# Designing a Minibinder Against a Spherulation-Specific Family 4 Protein

The target was a spherulation-specific family 4 protein from an unclassified Streptomyces. Its site posed a mixed chemical problem. An alanine-rich helix (Ala16, Ala19, Ala20, Ala23) offered a shallow, greasy surface. Beside it, strands presented Met1, Val2, Leu32, Phe64, Leu111 and Leu143, while loops added Trp178 and Leu181 alongside polar or charged groups such as Arg30, Asp61 and Asn176. A binder had to cover the apolar surface without neglecting that polar rim.

Target sequence: MVINPANGPGPSPDPAFTAAAGALREAGARRLGYVDTDYGARSTAEVAEDVVRHREWYGADGCFLDRVTSDPAELPACRRLVRAVRRLGATTVVLNPGVHPAPGYARVADLTVTFEGHWTTYVSAFSRPAWTARHPPDRFCHLVYGVPEALVPLAVRTARERGAAVYGPVTGEPPNPWAQLTPALSEAD

The 63-residue starting binder laid helix 1 along the alanine-rich helix and turned a phenylalanine-rich segment toward the strands. In each round, substitutions were made in the best design so far, the parent. Structures and binding effects alike were computed predictions, not measurements.

Starting binder: MKTKEEKYIEKNEKAFEDAMEIIEEYYKKQHSGMDSKELEKKLEKIRNGIKNFFFFYFLFDDD

## Round 1: F53G

Predicted affinity for the F53G variant went down, so the parent was kept. Phe53, in the loop before helix 3, had packed on the target's Val2 and Trp178. Gly53 could not be placed with confidence. Glycine has no side chain to cover those apolar neighbors, which probably explains the loss.

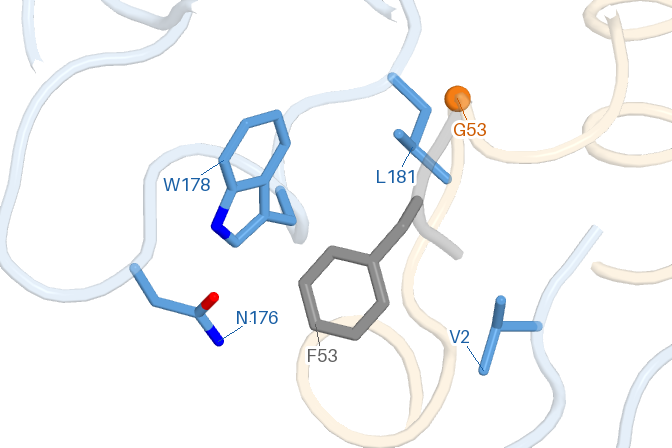
Close-up of F53G, old side chain gray and new one orange, with target residues Val2, Asn176, Trp178 and Leu181 in blue. Dashes in these pictures mark polar contacts in a single prediction; the text goes by what most predictions agree on, which may be fewer bonds.

## Round 2: L59F

The interface with the target after L59F was predicted to be about as stable as before, and the parent was kept. Leu59, in helix 3, had packed on the target's Tyr167; Phe59 packed on Val166 instead. One apolar contact replaced another, which plausibly left the balance unchanged.

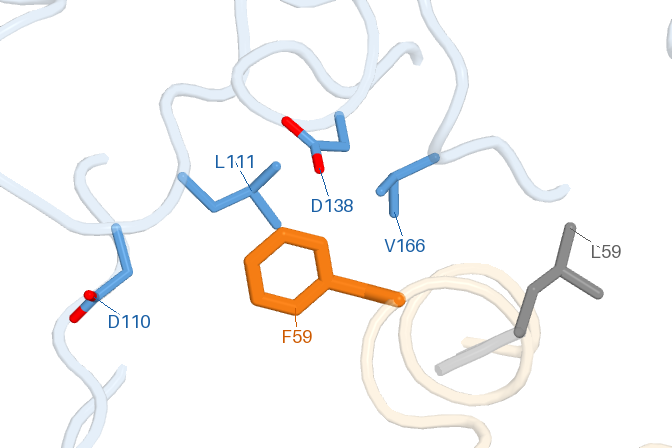
Close-up of L59F with target residues Asp110, Leu111, Asp138 and Val166.

## Round 3: N52P/F58Y

Two changes were made to the binder: N52P in the loop and F58Y in helix 3. The predicted outcome for binding was an improvement, and the double variant became the parent. Asn52 had only brushed Trp178 and Leu181, whereas Pro52 packed on Leu181. Phe58 had packed on Arg30; Tyr58 merely came near Ala165. The binder also shifted, bringing Ile50 onto Met1 and Phe55 onto Val166. Proline's apolar ring plausibly suited Leu181 better than a polar amide, but the round could not separate the two substitutions.

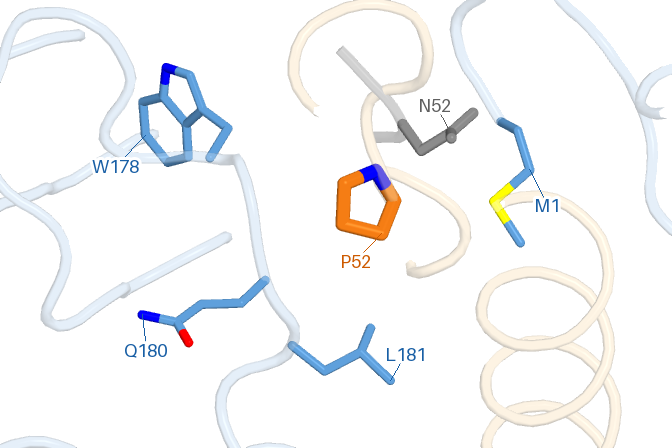
Close-up of N52P with target residues Met1, Trp178, Gln180 and Leu181.

## Round 4: K51Q

Predicted affinity for the K51Q variant stayed about the same, and the parent was kept. Loop residue Lys51 had paired backbone to backbone with the target's Val2, packed on Val2 and Trp178, and hydrogen-bonded to Asn176. Gln51 kept the backbone pairing and the Trp178 contact but lost the Asn176 bond. The retained contacts may have been enough to hold the loop.

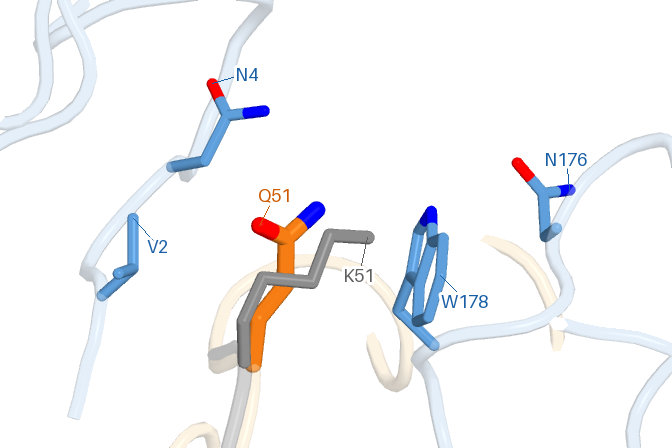
Close-up of K51Q with target residues Val2, Asn4, Asn176 and Trp178.

## Round 5: F53G/F56V

The interface with the target after F53G/F56V was predicted to be far less stable, and the parent was kept. Phe53 now packed on Leu143 as well as Val2 and Trp178; Gly53 only grazed Met1. In helix 3, Phe56 had packed on Leu32, Leu111 and Val166, but Val56 made only slight contact with Arg30 and Val166. The pose shifted: Phe55 gained Val2, while Ile50 and Phe54 lost Met1. Both substitutions removed apolar bulk, a likely cost, though their shares could not be divided here.

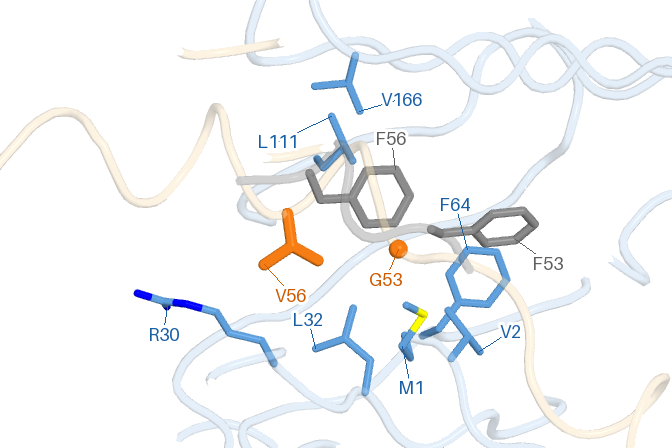
Close-up of F53G/F56V with target residues Met1, Val2, Arg30, Leu32, Phe64, Leu111 and Val166.

## Round 6: A15G/Y26F

Two changes were made to the binder, both in helix 1: A15G and Y26F. The predicted outcome for binding was a steep decline, and the parent was kept. Ala15 had sat close to Leu24, Ala27 and Ala29, and Tyr26 had packed on Pro15 and Ala16 of the target. Neither replacement was placed confidently. Glycine tends to loosen helices, a possible factor, but the pair left the cause unresolved.

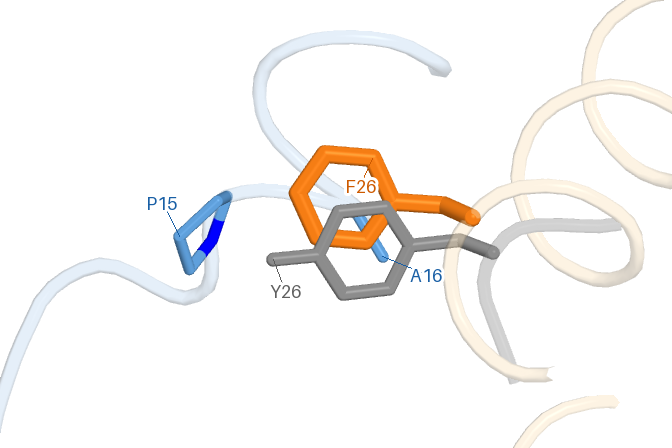
Close-up of Y26F with target residues Pro15 and Ala16.

## Round 7: F53G

Predicted affinity for the F53G variant, now tested alone in the newer parent, went down sharply. The parent was kept. Phe53's packing on Val2, Leu143 and Trp178 shrank to a marginal touch on Trp178. Phe54 also lost Met1, while Ile9 gained Leu185 and Lys11 gained Gly28. Those gains evidently did not compensate, plausibly because the missing aromatic ring left apolar surface uncovered.

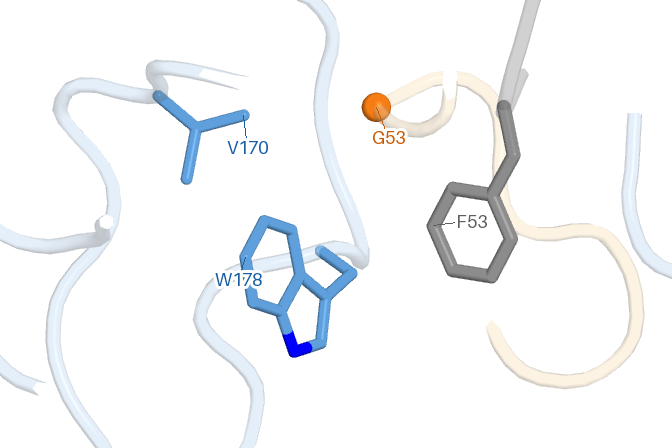
Close-up of F53G with target residues Val170 and Trp178.

## Round 8: I22A

The interface with the target after I22A was predicted to be far less stable, and the parent was kept. Ile22, in helix 1, had packed on the target's Ala19 and Ala20; Ala22 reached only Ala19. The pose shifted, and Ile23 lost Phe17 while Phe53 lost Leu143. The smaller side chain probably filled too little space against the alanine-rich helix.

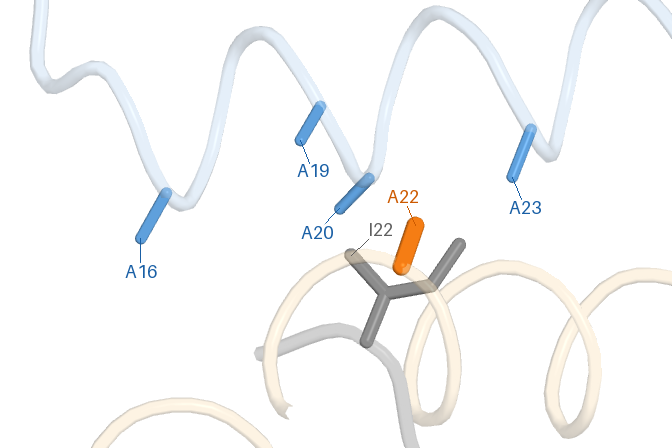
Close-up of I22A with target residues Ala16, Ala19, Ala20 and Ala23.

## Round 9: A15P

A change was made to the binder: A15P, in helix 1. The predicted outcome for binding was an improvement, and the variant became the parent. Ala15 had made only loose contact with Leu24, Ala27 and Ala29; Pro15 packed on Ala27. Elsewhere, Pro52 gained Met1 and Gln180, and Phe54 exchanged Met1 and Leu181 for Tyr167, while Asn12 lost Met1. Proline often disrupts helices, so this result was not obvious. Its added apolar surface may have helped.

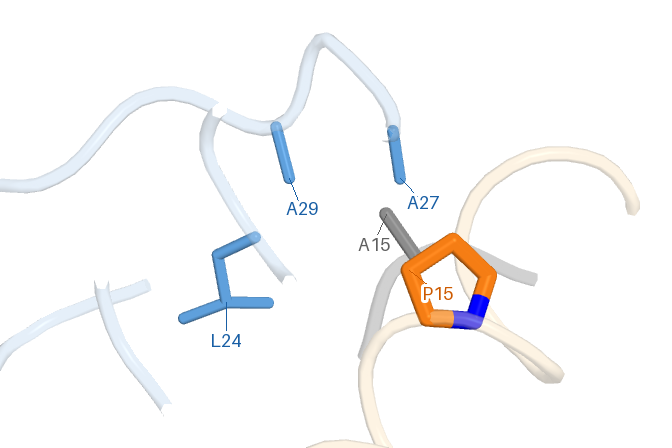
Close-up of A15P with target residues Leu24, Ala27 and Ala29.

## Round 10: I46S/F53L

Predicted affinity for the I46S/F53L variant went down, and the parent was kept. In helix 2, Ile46 had packed on the target's Phe17, which Ser46 scarcely met. Leu53 kept Val2 and Trp178 but lost Leu143. Glu5 gained a salt bridge with Arg160 and contacts with Tyr167; Phe55 lost Leu143, and Tyr58 lost its packing and hydrogen bond to Tyr167. Reduced apolar coverage was a plausible cause, shared between the substitutions in unknown proportion.

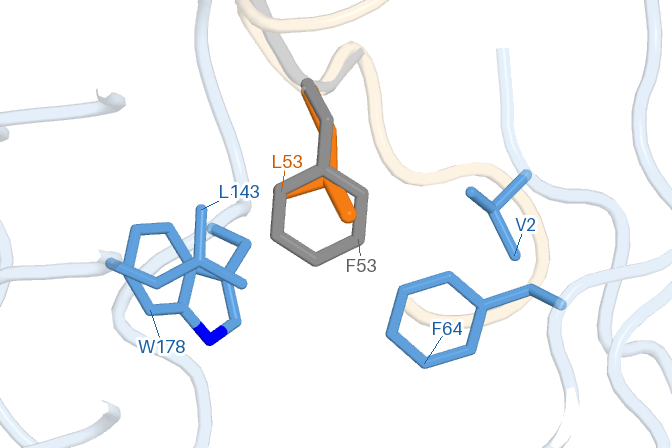
Close-up of F53L with target residues Val2, Phe64, Leu143 and Trp178.

## Round 11: F60M

The interface with the target after F60M was predicted to be far less stable, and the parent was kept. Phe60, in the loop after helix 3, had packed on Arg30, Asp61 and Thr92; Met60 only skirted Arg30. The pose shifted, costing Phe16 its contact with Ala179, Ile50 its contact with Ile3 and Lys51 its bond to Asn176. Methionine is also apolar, but its flexible chain probably could not replace the aromatic ring.

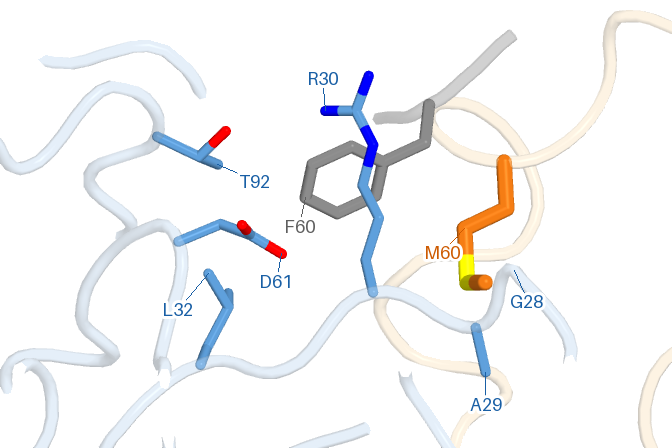
Close-up of F60M with target residues Gly28, Ala29, Arg30, Leu32, Asp61 and Thr92.

## Round 12: N48Q

A change was made to the binder: N48Q, in helix 2. The predicted outcome for binding was an improvement, and the variant became the parent. Asn48 had packed on and hydrogen-bonded to the target's Asn176; Gln48 kept only the packing. The contacts therefore did not explain the gain. Glutamine generally suits helices better than asparagine, which may have contributed.

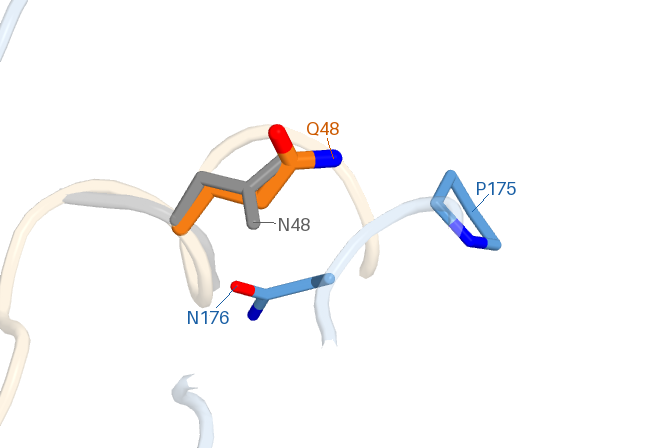
Close-up of N48Q with target residues Pro175 and Asn176.

## Round 13: G49S/F60Y

Predicted affinity for the G49S/F60Y variant went down sharply, and the parent was kept. Gly49, in helix 2, had paired backbone to backbone with the target's Asn4; Ser49 held no lasting contact. Tyr60 likewise lost Phe60's packing on Arg30, Asp61 and Thr92. The pose shifted, and Ile46, Gln48 and Ile50 lost Phe17, Asn176 and Met1 respectively. Each substitution added a polar hydroxyl, possibly unwelcome, but their effects could not be separated.

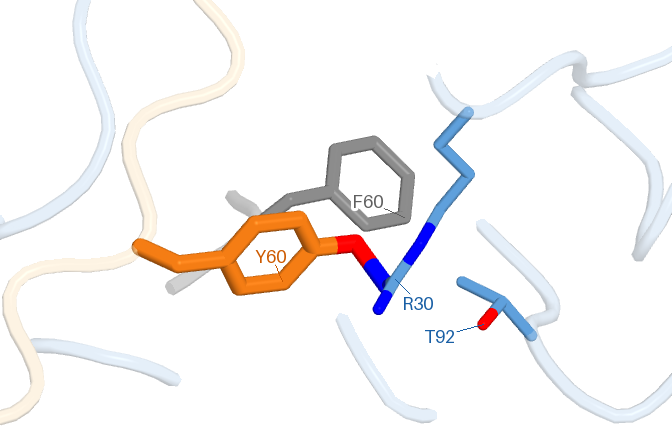
Close-up of F60Y with target residues Arg30 and Thr92.

## Round 14: F53N

The interface with the target after F53N was predicted to be far less stable, and the parent was kept. Phe53's packing on Val2, Leu143 and Trp178 dwindled to a faint contact with Val2. The pose shifted: Phe16 lost Ala179 and Pro52 lost Met1 and Leu181, while Glu5 gained Val156. A small polar amide was probably a poor substitute for an aromatic ring among apolar neighbors.

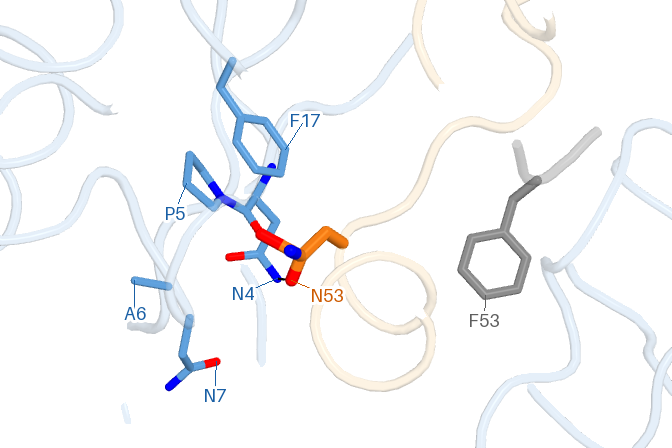
Close-up of F53N with target residues Asn4, Pro5, Ala6, Asn7 and Phe17.

## Round 15: F60T

A change was made to the binder: F60T. The predicted outcome for binding was a steep decline, and the parent was kept. Thr60 gave up Arg30, Asp61 and Thr92 for a weak contact with Val166. Glu5 gained Arg160 and Tyr167, but Ile50 lost Ile3 and Pro52 lost Met1 and Gln180. Threonine was probably too small to do the work of the ring.

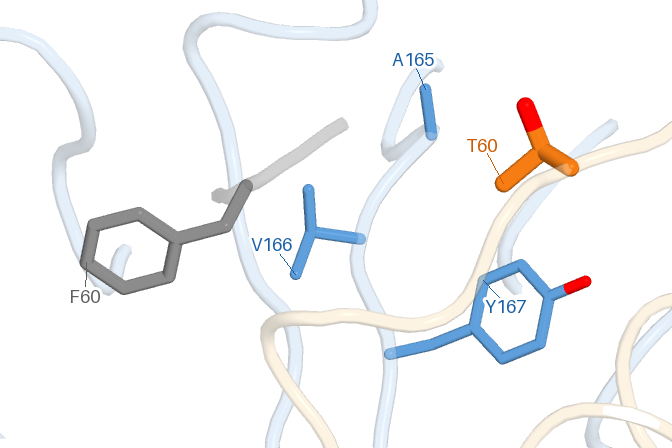
Close-up of F60T with target residues Ala165, Val166 and Tyr167.

## Round 16: A19V

Predicted affinity for the A19V variant went down sharply, and the parent was kept. The binder's Ala19, in helix 1, had packed on the target's Ala20 and Leu24. Val19 could not be placed reliably. Its extra bulk may have been too much for a close helix-to-helix contact.

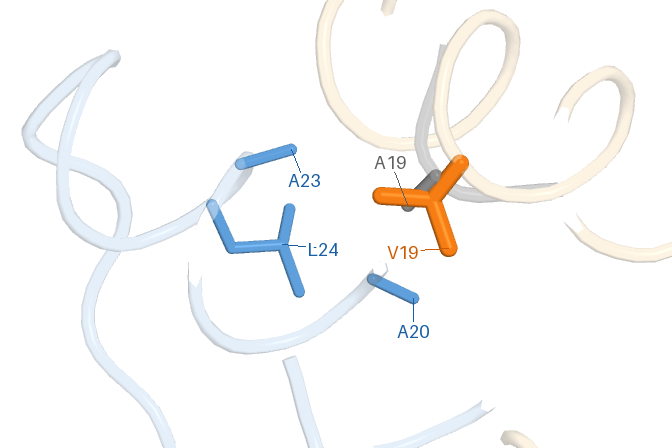
Close-up of A19V with target residues Ala20, Ala23 and Leu24.

## Round 17: K51Y

The interface with the target after K51Y was predicted to be far less stable, and the parent was kept. Tyr51 preserved the backbone pairing with Val2 and the Asn176 bond, and even added a hydrogen bond to Asn4. Yet Ile50 lost Phe17, Phe55 lost Leu143 and Tyr58 lost its bond to Tyr167. The bulky ring may have gained local contacts at its neighbors' expense.

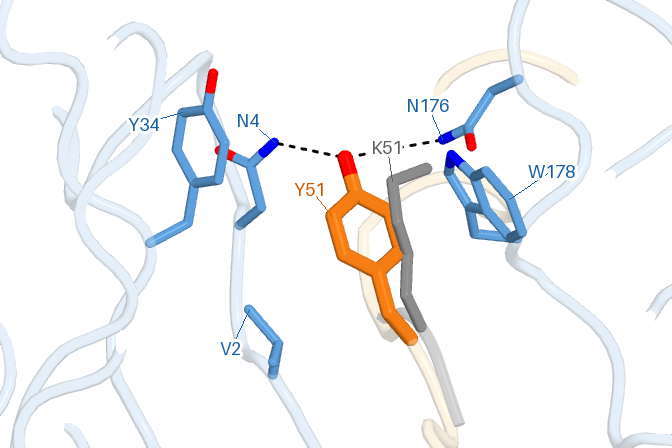
Close-up of K51Y with target residues Val2, Asn4, Tyr34, Asn176 and Trp178.

## Round 18: I9N/I46V

Two changes were made to the binder: I9N in helix 1 and I46V in helix 2. The predicted outcome for binding was a steep decline, and the parent was kept. Ile9 had packed on Leu181 and Pro183, and Ile46 on Phe17; neither replacement was confidently placed. Putting a polar amide at position 9 was a plausible cost, but the pairing left this unproven.

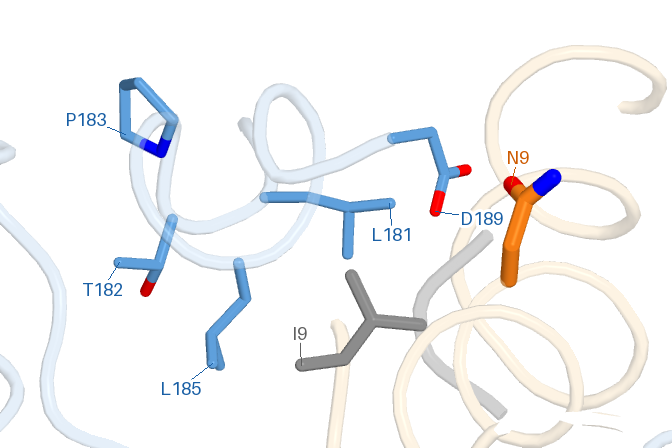
Close-up of I9N with target residues Leu181, Thr182, Pro183, Leu185 and Asp189.

## The Best Design

The best design was the N48Q variant, which also carried N52P, F58Y and A15P. It was predicted to bind far better than the starting binder, through a confidently modeled interface.

Final binder: MKTKEEKYIEKNEKPFEDAMEIIEEYYKKQHSGMDSKELEKKLEKIRQGIKPFFFFYYLFDDD

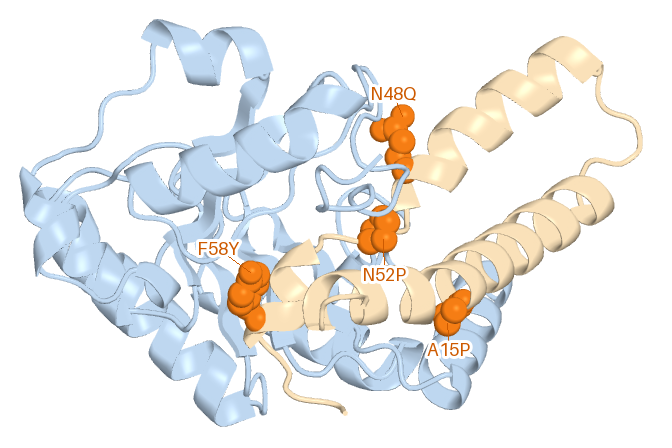
The whole final complex, target pale blue and binder pale orange, with side chains that differ from the start shown as orange spheres.

## What This Target Wants From a Binder

The predictions most clearly favored phenylalanine at positions 53 and 60. Phe53 covered Val2, Leu143 and Trp178: glycine and asparagine each failed there alone, and leucine accompanied a decline alongside I46S. Phe60 packed on Arg30, Asp61 and Thr92: methionine and threonine each cost heavily, while tyrosine was tried only with G49S.

Against the alanine-rich helix, size had to match position. The predictions favored bulky isoleucine at 22 but small alanine at 19. Proline was favored at 15, and also at 52, though there it arrived together with F58Y.

Along the polar rim, glutamine was favored at 48 for reasons the contacts left open. Position 51 accepted lysine or glutamine but not tyrosine, so extra hydrogen bonds should not be bought with neighboring contacts. Position 59 tolerated leucine or phenylalanine in the starting design.

Ile9, Tyr26, Ile46, Gly49 and Phe56 are sensibly kept, but with less certainty, since they changed only in combinations. Overall, the predictions advise against trimming or polarizing the apolar core, and against adding bulk where the helices meet closely.